The target is a Fic/DOC family protein from Methanomethylovorans, possibly a single domain of it.

Target sequence: MYIVTADNIKDIHDEVIANSGGSPGVLIIGTLEHISFECNRKQRAFVKAAVALHGVVTMHPFFDGNKRTGLAIAYVILRSHGYELQAEEEDIIDFLLQVACYKVDLKGVEEWFRKSTVRA

Starting nanobody, numbered sequentially along the chain: QVQLVETGGGLVQTGGSLRLSCKASGRGFSKYAVGWFRQAPGKERDFVAKITSRKGTTTYADSVKGRFTISRDNASNMVYLLMNNLKPEDTAVYYCAAGLGSLFGPSSTSFWNYWGQGTQVTVSS

Computed backbone of the complex, before any changes:
């Protein structure tokens, strides 16, 4: 079982900013701790990944890079459970925008992962 | 799952042209973006160009813009890099890669899941 920590999410965020730009920094550390706690209460891969993605994207724990970071941590969770995200970039971008605009709830994110992943 | 093999490298004179090919096999290749990277001796691996799967949207490093063209044929699982007006600084091992890495920036090798073994390009004076 993959264990999510605030430090893991921060480390992923640092990599995202270094590689794609944007302002570094944590806006709300308590939000990272909350997301990590909620992720670790879930045993199923798609639910755990959905909590991470939805949480980071909608709760904005960082100054910048929340969508990319949310995707990155969810991808790591999925891979650690033997799944690979296999979707076209345009569909992923559209999906992240819908999550950020509160048009997709947690259940919707879980379902999207179920449809957009394959067993690695 | 996806395997990538580069071909087309070689020795070429300054101002010359080469076309690199990346042949993919395996399930799901057609959904991934494909990128070309290069690594000169003693340097870090650098982004060259990428192309998305559905729209075929291309992005180029500034150093190659206007000289290199990436193209893609999903029916044959091929991606090409046409390199024109080659310069000595283009000398490197060229790698093709596939995955979701283009979403996280061209410098991020962590999210380019599949890599070829590389093909040498040498540009002489």
């Amino acid at each position: 079982m993959y264990i999510v920590t605030a430090d893991n999410i921060k480390d992923i965020h640092d990599e995202v900013i270094a590689n794609s730009g944007g302002s570094p920094g944590v806006l709300i550390i308590g939000t990272l701790e909350h997301i990590s706690f909620e992720c670790n209460r879930k045993q199923r891969a798609f639910v755990k990944a959905a909590v991470a993605l939805h949480g980071v994207v909608t709760m904005h724990p960082f100054f910048d890079g929340n969508k990319r970071t949310g995707l990155a941590i969810a991808y790591v969770i999925l891979r650690s459970h033997g799944y690979e995200l296999q979707a076209e970039e345009e569909d992923i971008i559209d999906f992240l925008l819908q999550v950020a605009c509160y048009k997709v709830d947690l259940k919707g994110v879980e379902e999207w992962f179920r449809k957009s992943t394959v067993r690695a | 799952q996806v395997q990538l093999v580069e071909t087309g490298g070689g020795l070429v004179q300054t101002g010359g042209s080469l076309r690199l090919s990346c042949k993919a096999s395996g399930r799901g290749f057609s959904k991934y973006a494909v990128g070309w990277f290069r690594q000169a001796p003693g340097k870090e691996r650098d982004f060259v160009a990428k192309i998305t799967s559905r729209k075929g949207t291309t992005t180029y490093a500034d150093s190659v813009k206007g000289r290199f063209t990436i193209s893609r044929d999903n029916a044959s699982n091929m991606v090409y890099l046409l390199m024109n007006n080659l310069k000595p600084e283009d000398t490197a091992v060229y790698y093709c890669a596939a995955g979701l890495g283009s979403l996280f920036g061209p410098s991020s090798t962590s999210f380019w899941n599949y890599w070829g073994q590389g093909t040498q390009v040498t540009v002489s004076s």

All structures and binding outcomes described here are computed predictions, and none comes from an experiment.

## Candidate 1: Gly28Ser

Gly28Ser, in the binder's CDR1, ranks worse than the starting design, which serves as the first reference. The glycine only grazes the target's Gln86, and the serine finds no lasting partner. Meanwhile, the binder's Lys31 loses touch with the target's Ala87 and Glu88, and the binder's Arg54 loses its salt bridge to Glu88. Glycine allows backbone shapes that other residues resist, so the replacement may disturb the loop.

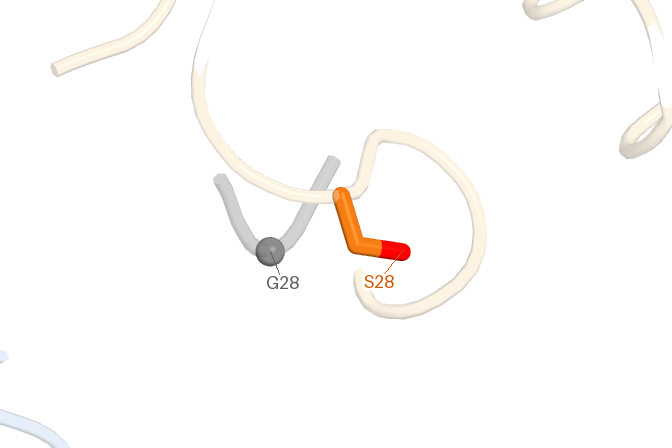
Gly28Ser, with the old binder overlaid on the new pose and no target residue near enough to draw; close-ups show the old side chain in gray, the new in orange and target residues in blue. Only one of the repeated predictions is pictured each time, with dashes for its possible hydrogen bonds; the text counts only contacts that most of the models share.

## Candidate 2: Gly105Leu

The CDR3 replacement Gly105Leu is predicted to be harmful. Where glycine brushes the target's Asn19 and Ser20, leucine rests against both. These are polar partners for a greasy side chain, and the extra contact may not repay the loss of a flexible glycine.

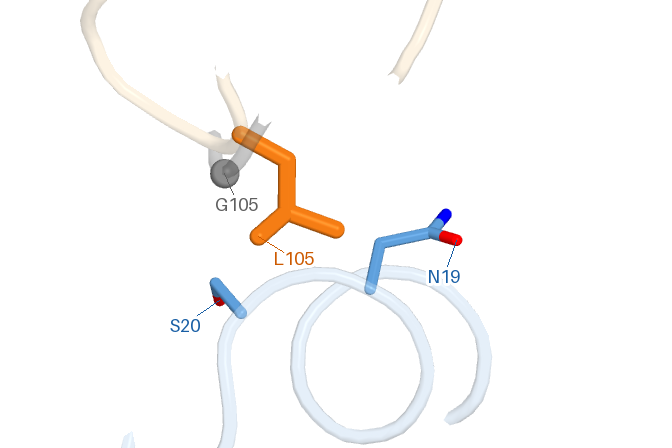
Gly105Leu beside the target's Asn19 and Ser20.

## Candidate 3: Lys55Arg

With Lys55Arg in CDR2, the ranking is essentially unchanged. Lysine lies against the target's Glu90 and shares a backbone hydrogen bond with it. Arginine keeps the contact and the positive charge but not the bond. Either long, basic side chain seems acceptable here, and the reference keeps its lysine.

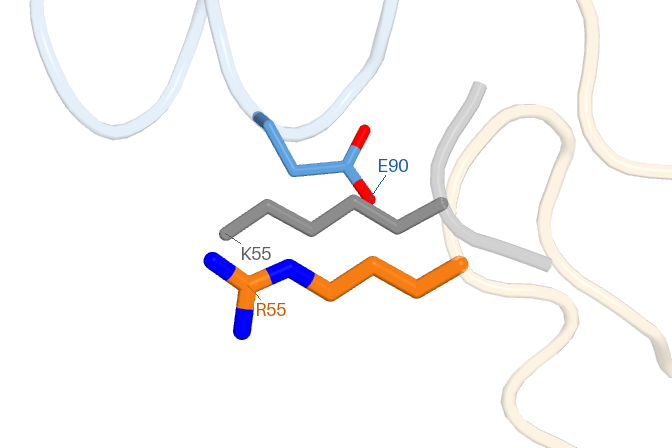
Lys55Arg and the target's Glu90.

## Candidate 4: Gly28Arg

By the model, Gly28Arg makes the nanobody less likely to bind. Unlike glycine, arginine reaches well onto the target, meeting Gln86 and Val118. The binder's Gln1, Ser53 and Phe111 also gain contacts, with the target's Ala120, Glu88 and Leu71 respectively.

However, the binder's Lys31 and Arg54 suffer the same losses as in candidate 1. That a small and a large side chain have this effect in common suggests the loop depends on the glycine itself.

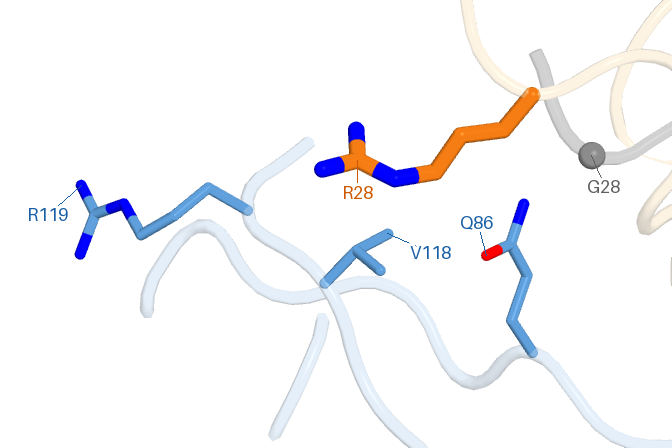
Gly28Arg with the target's Gln86, Val118 and Arg119.

## Candidate 5: Arg54Lys, Gly105Leu, Phe111Trp

Combining Arg54Lys in CDR2 with Gly105Leu and Phe111Trp in CDR3 is predicted to destabilize the complex. Lysine preserves the salt bridges to the target's Glu88 and Asp91 and also touches Glu90. Tryptophan covers the target's Ala72 and Tyr75, as phenylalanine does, and extends to Val76.

Leucine now presses against the target's Glu15, Val16 and Asn19, while the binder's Ser108 loses its close fit against Asn19 and its Ser110 loses a hydrogen bond to Glu15. Gly105Leu is a plausible culprit because it ranks worse alone, but this candidate cannot separate the three effects.

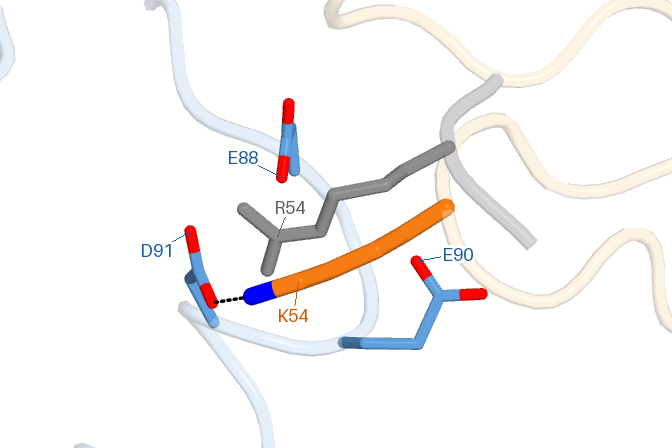
Arg54Lys among the target's Glu88, Glu90 and Asp91.

## Candidate 6: Thr52Gln

Thr52Gln, in CDR2, is predicted to be harmless, though it offers no advantage and is not kept. Threonine hydrogen-bonds to the target's Glu90, whereas the longer glutamine bonds to Glu89. With neighboring carboxylates on offer, one polar interaction apparently substitutes for another.

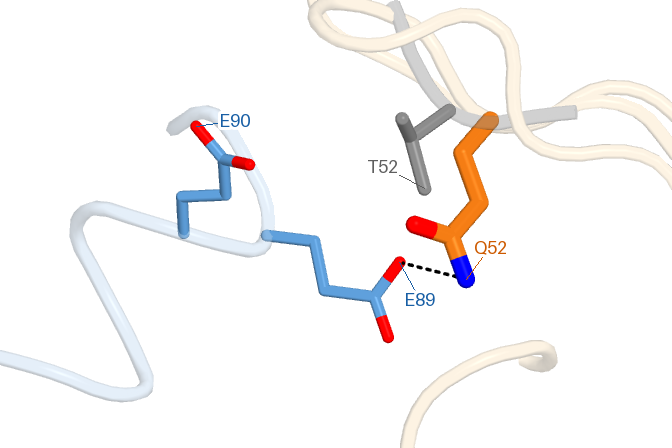
Thr52Gln near the target's Glu89 and Glu90.

## Candidate 7: Ser107Gly, Ser108Gly, Phe111Asn

The CDR3 replacements Ser107Gly, Ser108Gly and Phe111Asn together rank worse. Position 107 is marginal with either residue, but glycine at 108 gives up the serine's hydrogen bond and snug contact with the target's Asn19. Asparagine at 111 makes no stable contact, leaving the target's Ala72 and Tyr75 without their aromatic partner.

The binder's Leu103 gains the target's Leu71, but its Lys55, Phe104 and Ser110 lose interactions with Glu90, Arg68 and Glu15 respectively. Lost nonpolar cover and a floppier loop could both contribute.

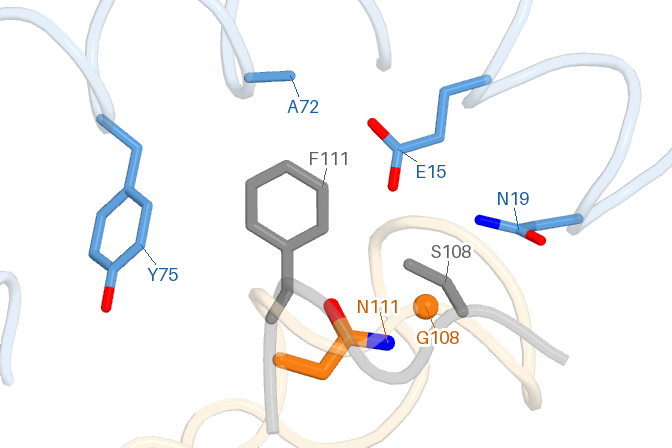
Ser108Gly and Phe111Asn with the target's Glu15, Asn19, Ala72 and Tyr75.

## Candidate 8: Arg54Lys

On its own, Arg54Lys ranks level with the reference, which retains arginine. Arginine forms salt bridges with the target's Glu88 and Asp91; lysine keeps the one to Asp91 and still leans on Glu88. A positive charge near this acidic patch may matter more than the exact pairing. This also makes Arg54Lys an unlikely sole cause of the decline in candidate 5.

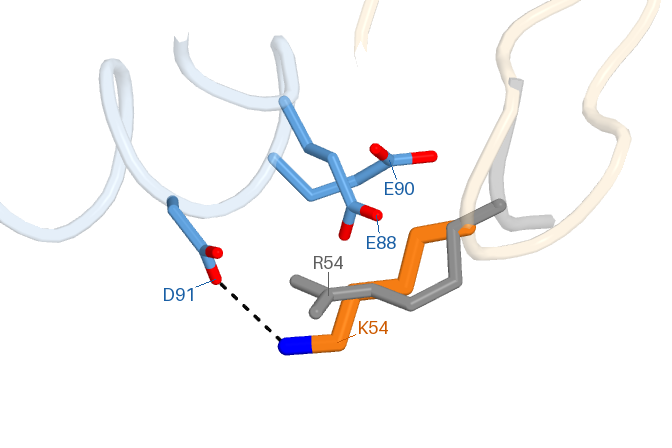
Arg54Lys alongside the target's Glu88, Glu90 and Asp91.

## Candidate 9: Tyr32Lys

The model finds the CDR1 replacement Tyr32Lys harmful. Tyrosine hydrogen-bonds to the target's Glu84 while lying against Gln86. Lysine makes a salt bridge to Glu84 but abandons Gln86. The binder's Ser53 gains a hydrogen bond to the target's Glu88, yet Lys31 and Arg54 lose the same contacts as with Gly28Ser. The ring probably helps seat CDR1 in a way that charge alone cannot.

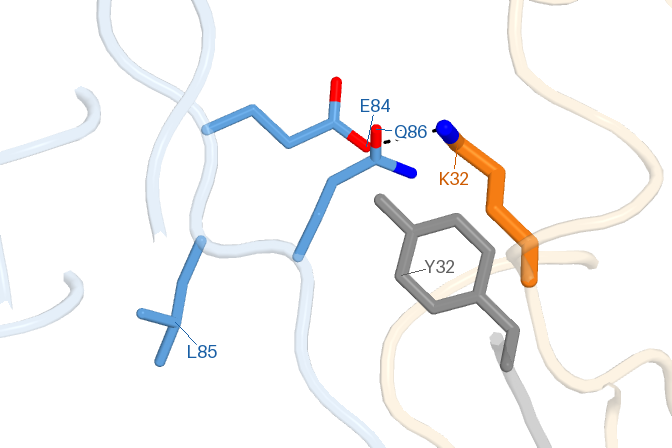
Tyr32Lys facing the target's Glu84, Leu85 and Gln86.

## Candidate 10: Leu100Phe

A nanobody carrying Leu100Phe in CDR3 is less likely to bind, by the model. Leucine sits among the target's Tyr75, Leu85 and Ile92. Phenylalanine keeps Leu85 and Ile92 but trades Tyr75 for Gln86 and Ala87. Both side chains are hydrophobic, so the difference may be one of shape, with the larger, flat ring fitting this spot poorly.

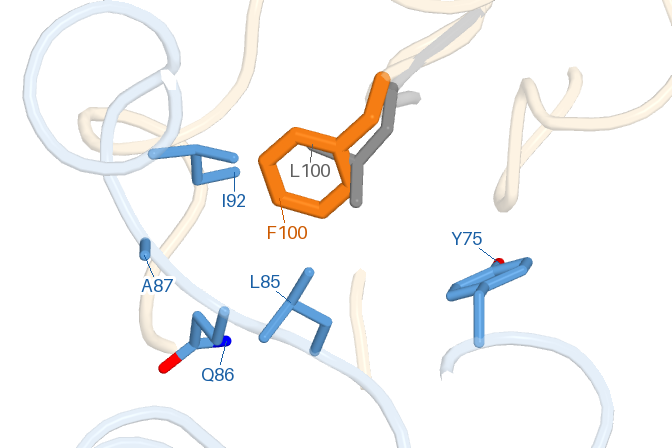
Leu100Phe amid the target's Tyr75, Leu85, Gln86, Ala87 and Ile92.

## Candidate 11: Gly28His, Arg54Asn, Ser108Leu

Gly28His, Arg54Asn and Ser108Leu, one in each CDR, rank far worse as a set. The model cannot place this nanobody reliably, so its contacts are unknown. The replacements remove the CDR1 glycine, the charge that pairs with the target's Glu88 and Asp91, and the hydroxyl next to the target's Asn19. Any of these could matter.

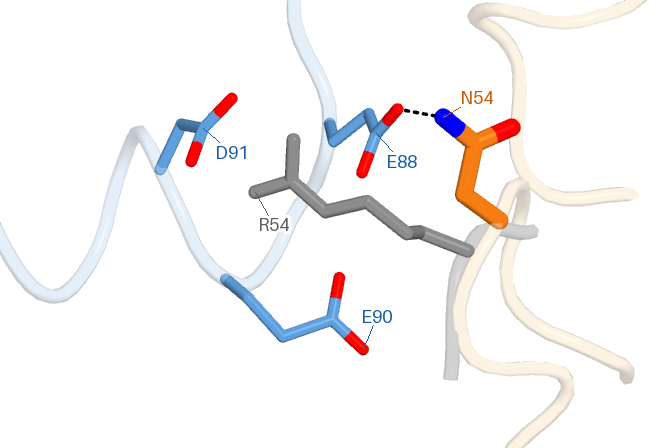
Arg54Asn with the target's Glu88, Glu90 and Asp91.

## Candidate 12: Phe104Val

Phe104Val, in CDR3, is predicted to be neutral and is not adopted. Phenylalanine contacts the target's Arg68, Leu71 and Ala72. Valine lets go of Arg68, holds Leu71 and Ala72, and gains a backbone hydrogen bond with the target's Ser20. The binder's Leu103 also reaches Leu71, and its Ser108 bonds to the target's Glu15. The ring seems dispensable, perhaps because these gains offset the smaller surface.

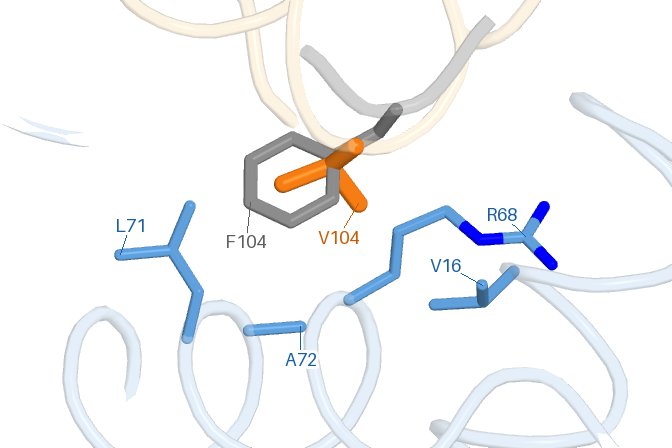
Phe104Val surrounded by the target's Val16, Arg68, Leu71 and Ala72.

## Candidate 13: Gly28Thr, Lys31Asn, Ser108Pro

Gly28Thr and Lys31Asn in CDR1, with Ser108Pro in CDR3, are predicted to destabilize the complex severely. Threonine has no consistent partner. Lysine stretches along the target's Gln86, Ala87 and Glu88, whereas the shorter asparagine meets only Gln86. Proline cannot reproduce serine's hydrogen bond to the target's Asn19 and only skims that residue.

The binder's Arg27 gains a hydrogen bond to the backbone of the target's Arg119, and its Ser53 and Arg54 gain bonds to Glu88. Against that, its Lys55, Ser102 and Phe104 lose interactions with Glu90, Glu89 and Leu71 respectively. Changes this widespread suggest a shifted fit, which cannot be pinned on one replacement.

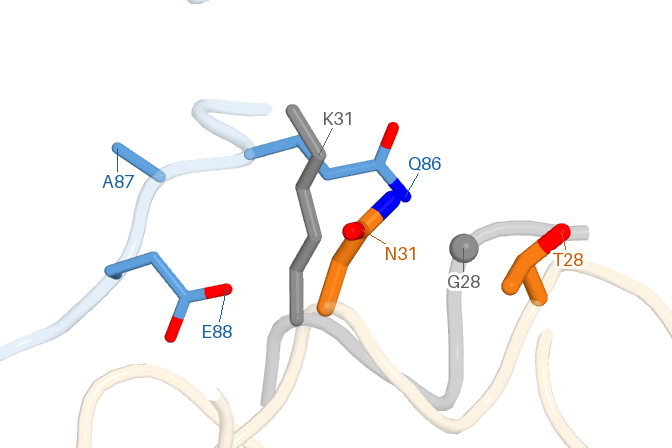
Lys31Asn and Gly28Thr near the target's Gln86, Ala87 and Glu88.

## Candidate 14: Ser102Lys, Ser107Thr, Tyr114His

Three CDR3 replacements, Ser102Lys, Ser107Thr and Tyr114His, give a candidate that ranks worse. Lysine touches the target's Glu89 but loses the serine's hydrogen bond and forms no salt bridge. Threonine stays as peripheral as serine, and histidine keeps both the contact and the hydrogen bond that tyrosine has with the target's Glu84. The binder's Lys55 also loses its backbone bond with the target's Glu90. These modest changes do not clearly identify a cause.

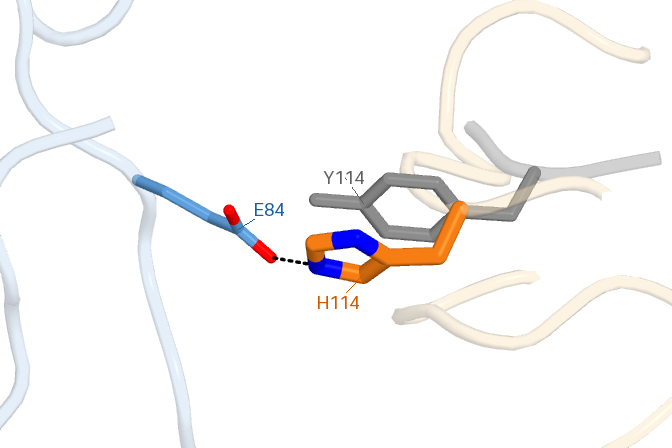
Tyr114His next to the target's Glu84.

## Candidate 15: Phe104Ile

Phe104Ile is predicted to be helpful, and this candidate becomes the reference. Like valine, isoleucine releases the target's Arg68, keeps Leu71 and Ala72, and gains a backbone hydrogen bond with Ser20. The binder's Leu103 again reaches Leu71, while its Ser108 bonds to the target's Glu15 and, through the backbone, to Asn19. The binder's Leu100 loses contact with the target's Ile92.

A branched aliphatic side chain may let the loop settle more closely than the ring does. Isoleucine's extra carbon could then fill space that valine leaves empty, although their direct partners are the same.

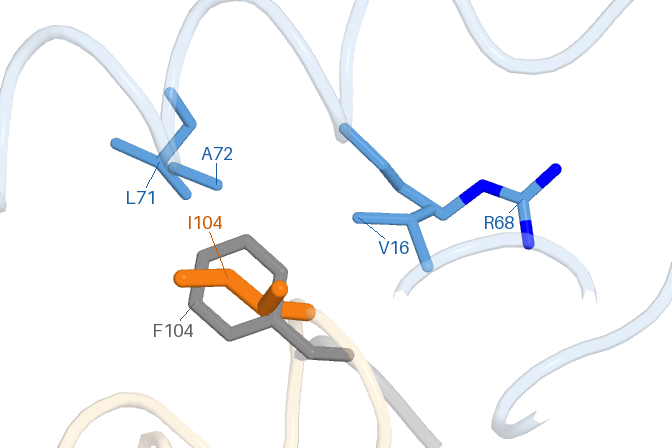
Phe104Ile among the target's Val16, Arg68, Leu71 and Ala72.

## Candidate 16: Tyr32His, Leu100Ile, Ser102Lys

With Tyr32His, Leu100Ile and Ser102Lys, the nanobody is far less likely to bind, by the model. No trustworthy arrangement of the complex emerges, so only the old contacts can be read. In the current reference, Tyr32 touches the target's Gln86 and hydrogen-bonds to Glu84 and the backbone of Leu85. The binder's Leu100 meets Tyr75 and Leu85, and its Ser102 bonds to Glu89. Reshaping all three may upset the fit along this stretch of the target.

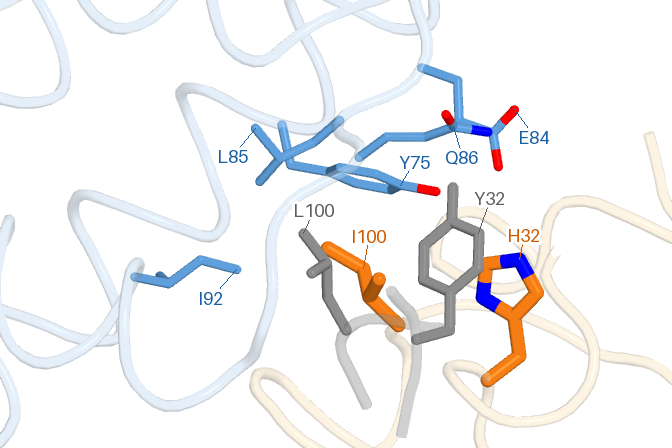
Leu100Ile and Tyr32His with the target's Tyr75, Glu84, Leu85, Gln86 and Ile92.

## Candidate 17: Tyr32Arg

Tyr32Arg ranks worse than the reference. Arginine lies against the target's Glu84 and forms a salt bridge with it, but gives up the tyrosine's hold on Gln86 and the Leu85 backbone. The binder's Lys31, Phe111 and Asn113 also lose interactions, with the target's Ala87, Glu15 and Glu84 respectively. As with lysine, an ion pair appears to be a poor exchange for a rigid ring tipped with a hydroxyl.

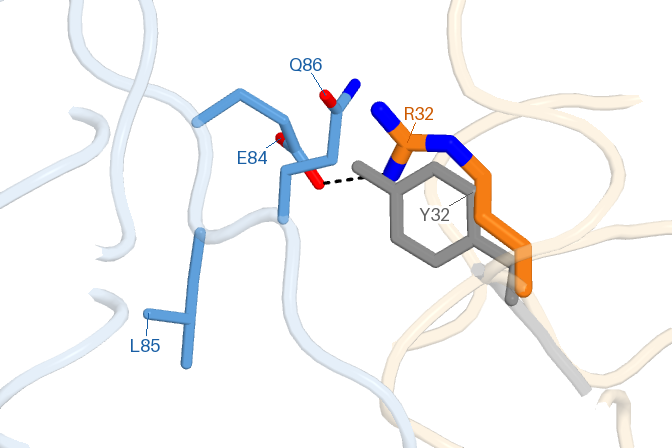
Tyr32Arg opposite the target's Glu84, Leu85 and Gln86.

## Candidate 18: Leu100Pro, Phe111Trp, Asn113Arg

Together in CDR3, Leu100Pro, Phe111Trp and Asn113Arg are predicted to stabilize the complex, and all three are carried forward. Proline keeps the target's Leu85, lets go of Tyr75 and may stiffen the loop. Tryptophan retains the phenylalanine's contacts with the target's Glu15, Ala72 and Tyr75, adds Val76, and hydrogen-bonds to Glu15, something phenylalanine's ring cannot do.

Arginine trades the asparagine's hydrogen bonds with the target's Tyr75 and Glu84 for a salt bridge to Glu84. It also lies against the target's Arg79, where like charges may exact a cost. The binder's Ile104 gains Tyr75 but loses its bond with Ser20, while its Ser102 and Ser107 lose their links to Glu89 and Asn19.

The credit belongs to the set, since none of these replacements is tested alone. Tryptophan also appears in candidate 5, which ranks worse, so its extra contacts guarantee nothing.

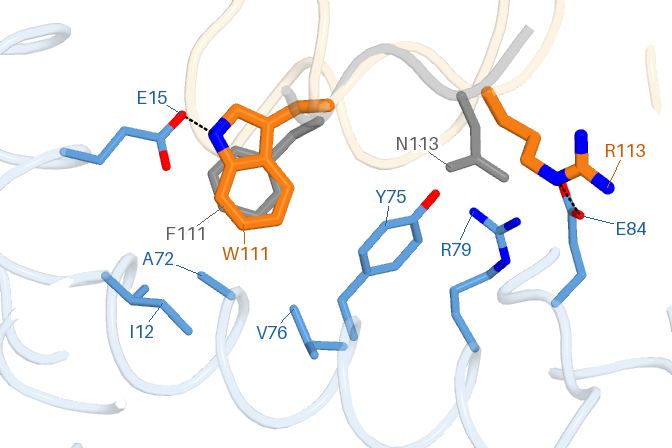
Phe111Trp and Asn113Arg with the target's Ile12, Glu15, Ala72, Tyr75, Val76, Arg79 and Glu84.

## The resulting design

Candidate 18 is the best design overall. It carries Leu100Pro, Phe104Ile, Phe111Trp and Asn113Arg, ranks far better than the starting nanobody, and has a confidently predicted interface.

Final sequence: QVQLVETGGGLVQTGGSLRLSCKASGRGFSKYAVGWFRQAPGKERDFVAKITSRKGTTTYADSVKGRFTISRDNASNMVYLLMNNLKPEDTAVYYCAAGPGSLIGPSSTSWWRYWGQGTQVTVSS

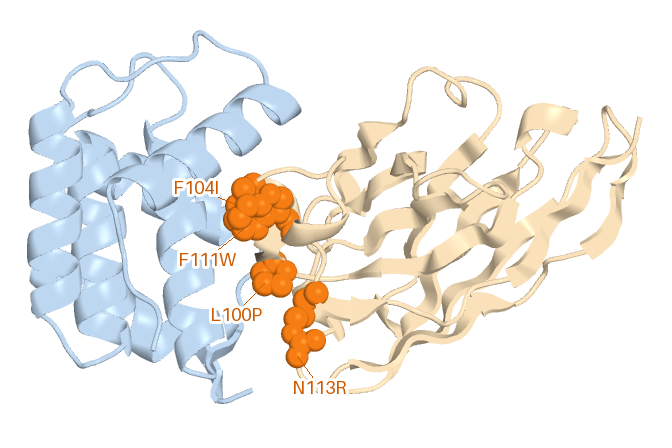
The whole final complex, with the target in pale blue, the binder in pale orange and the side chains that differ from the start as orange spheres.

## What the predictions favor

The predictions favor nonpolar CDR3 side chains against the target's helices. The binder's Leu103 covers Leu71, Glu89, Ile92 and Ile93, and isoleucine, the best residue tried at 104, covers Leu71, Ala72 and Tyr75. A large aromatic at 111 spans Ala72 to Val76, with tryptophan favored in the company of Pro100 and Arg113. The binder's Ser108, Ser110 and Trp111 supply hydrogen bonds to the target's Glu15.

The target's acidic run from Glu88 to Asp91 suits basic and polar partners, supplied by the binder's Lys50, Thr52, Arg54 and Lys55. Lysine and arginine rank alike at 54 and 55, as do threonine and glutamine at 52. The target's stretch from Glu84 to Glu88 is met by the binder's Lys31, Tyr32, Pro100, Arg113 and Tyr114, and position 32 favors tyrosine over a positive charge.

The predictions argue against replacing the binder's Gly28, putting leucine at 105 or enlarging position 100 to phenylalanine. They also advise caution with Ser102 and Ser108, whose replacements appear only in combinations that rank worse. A new contact is best judged together with what the rest of the interface loses.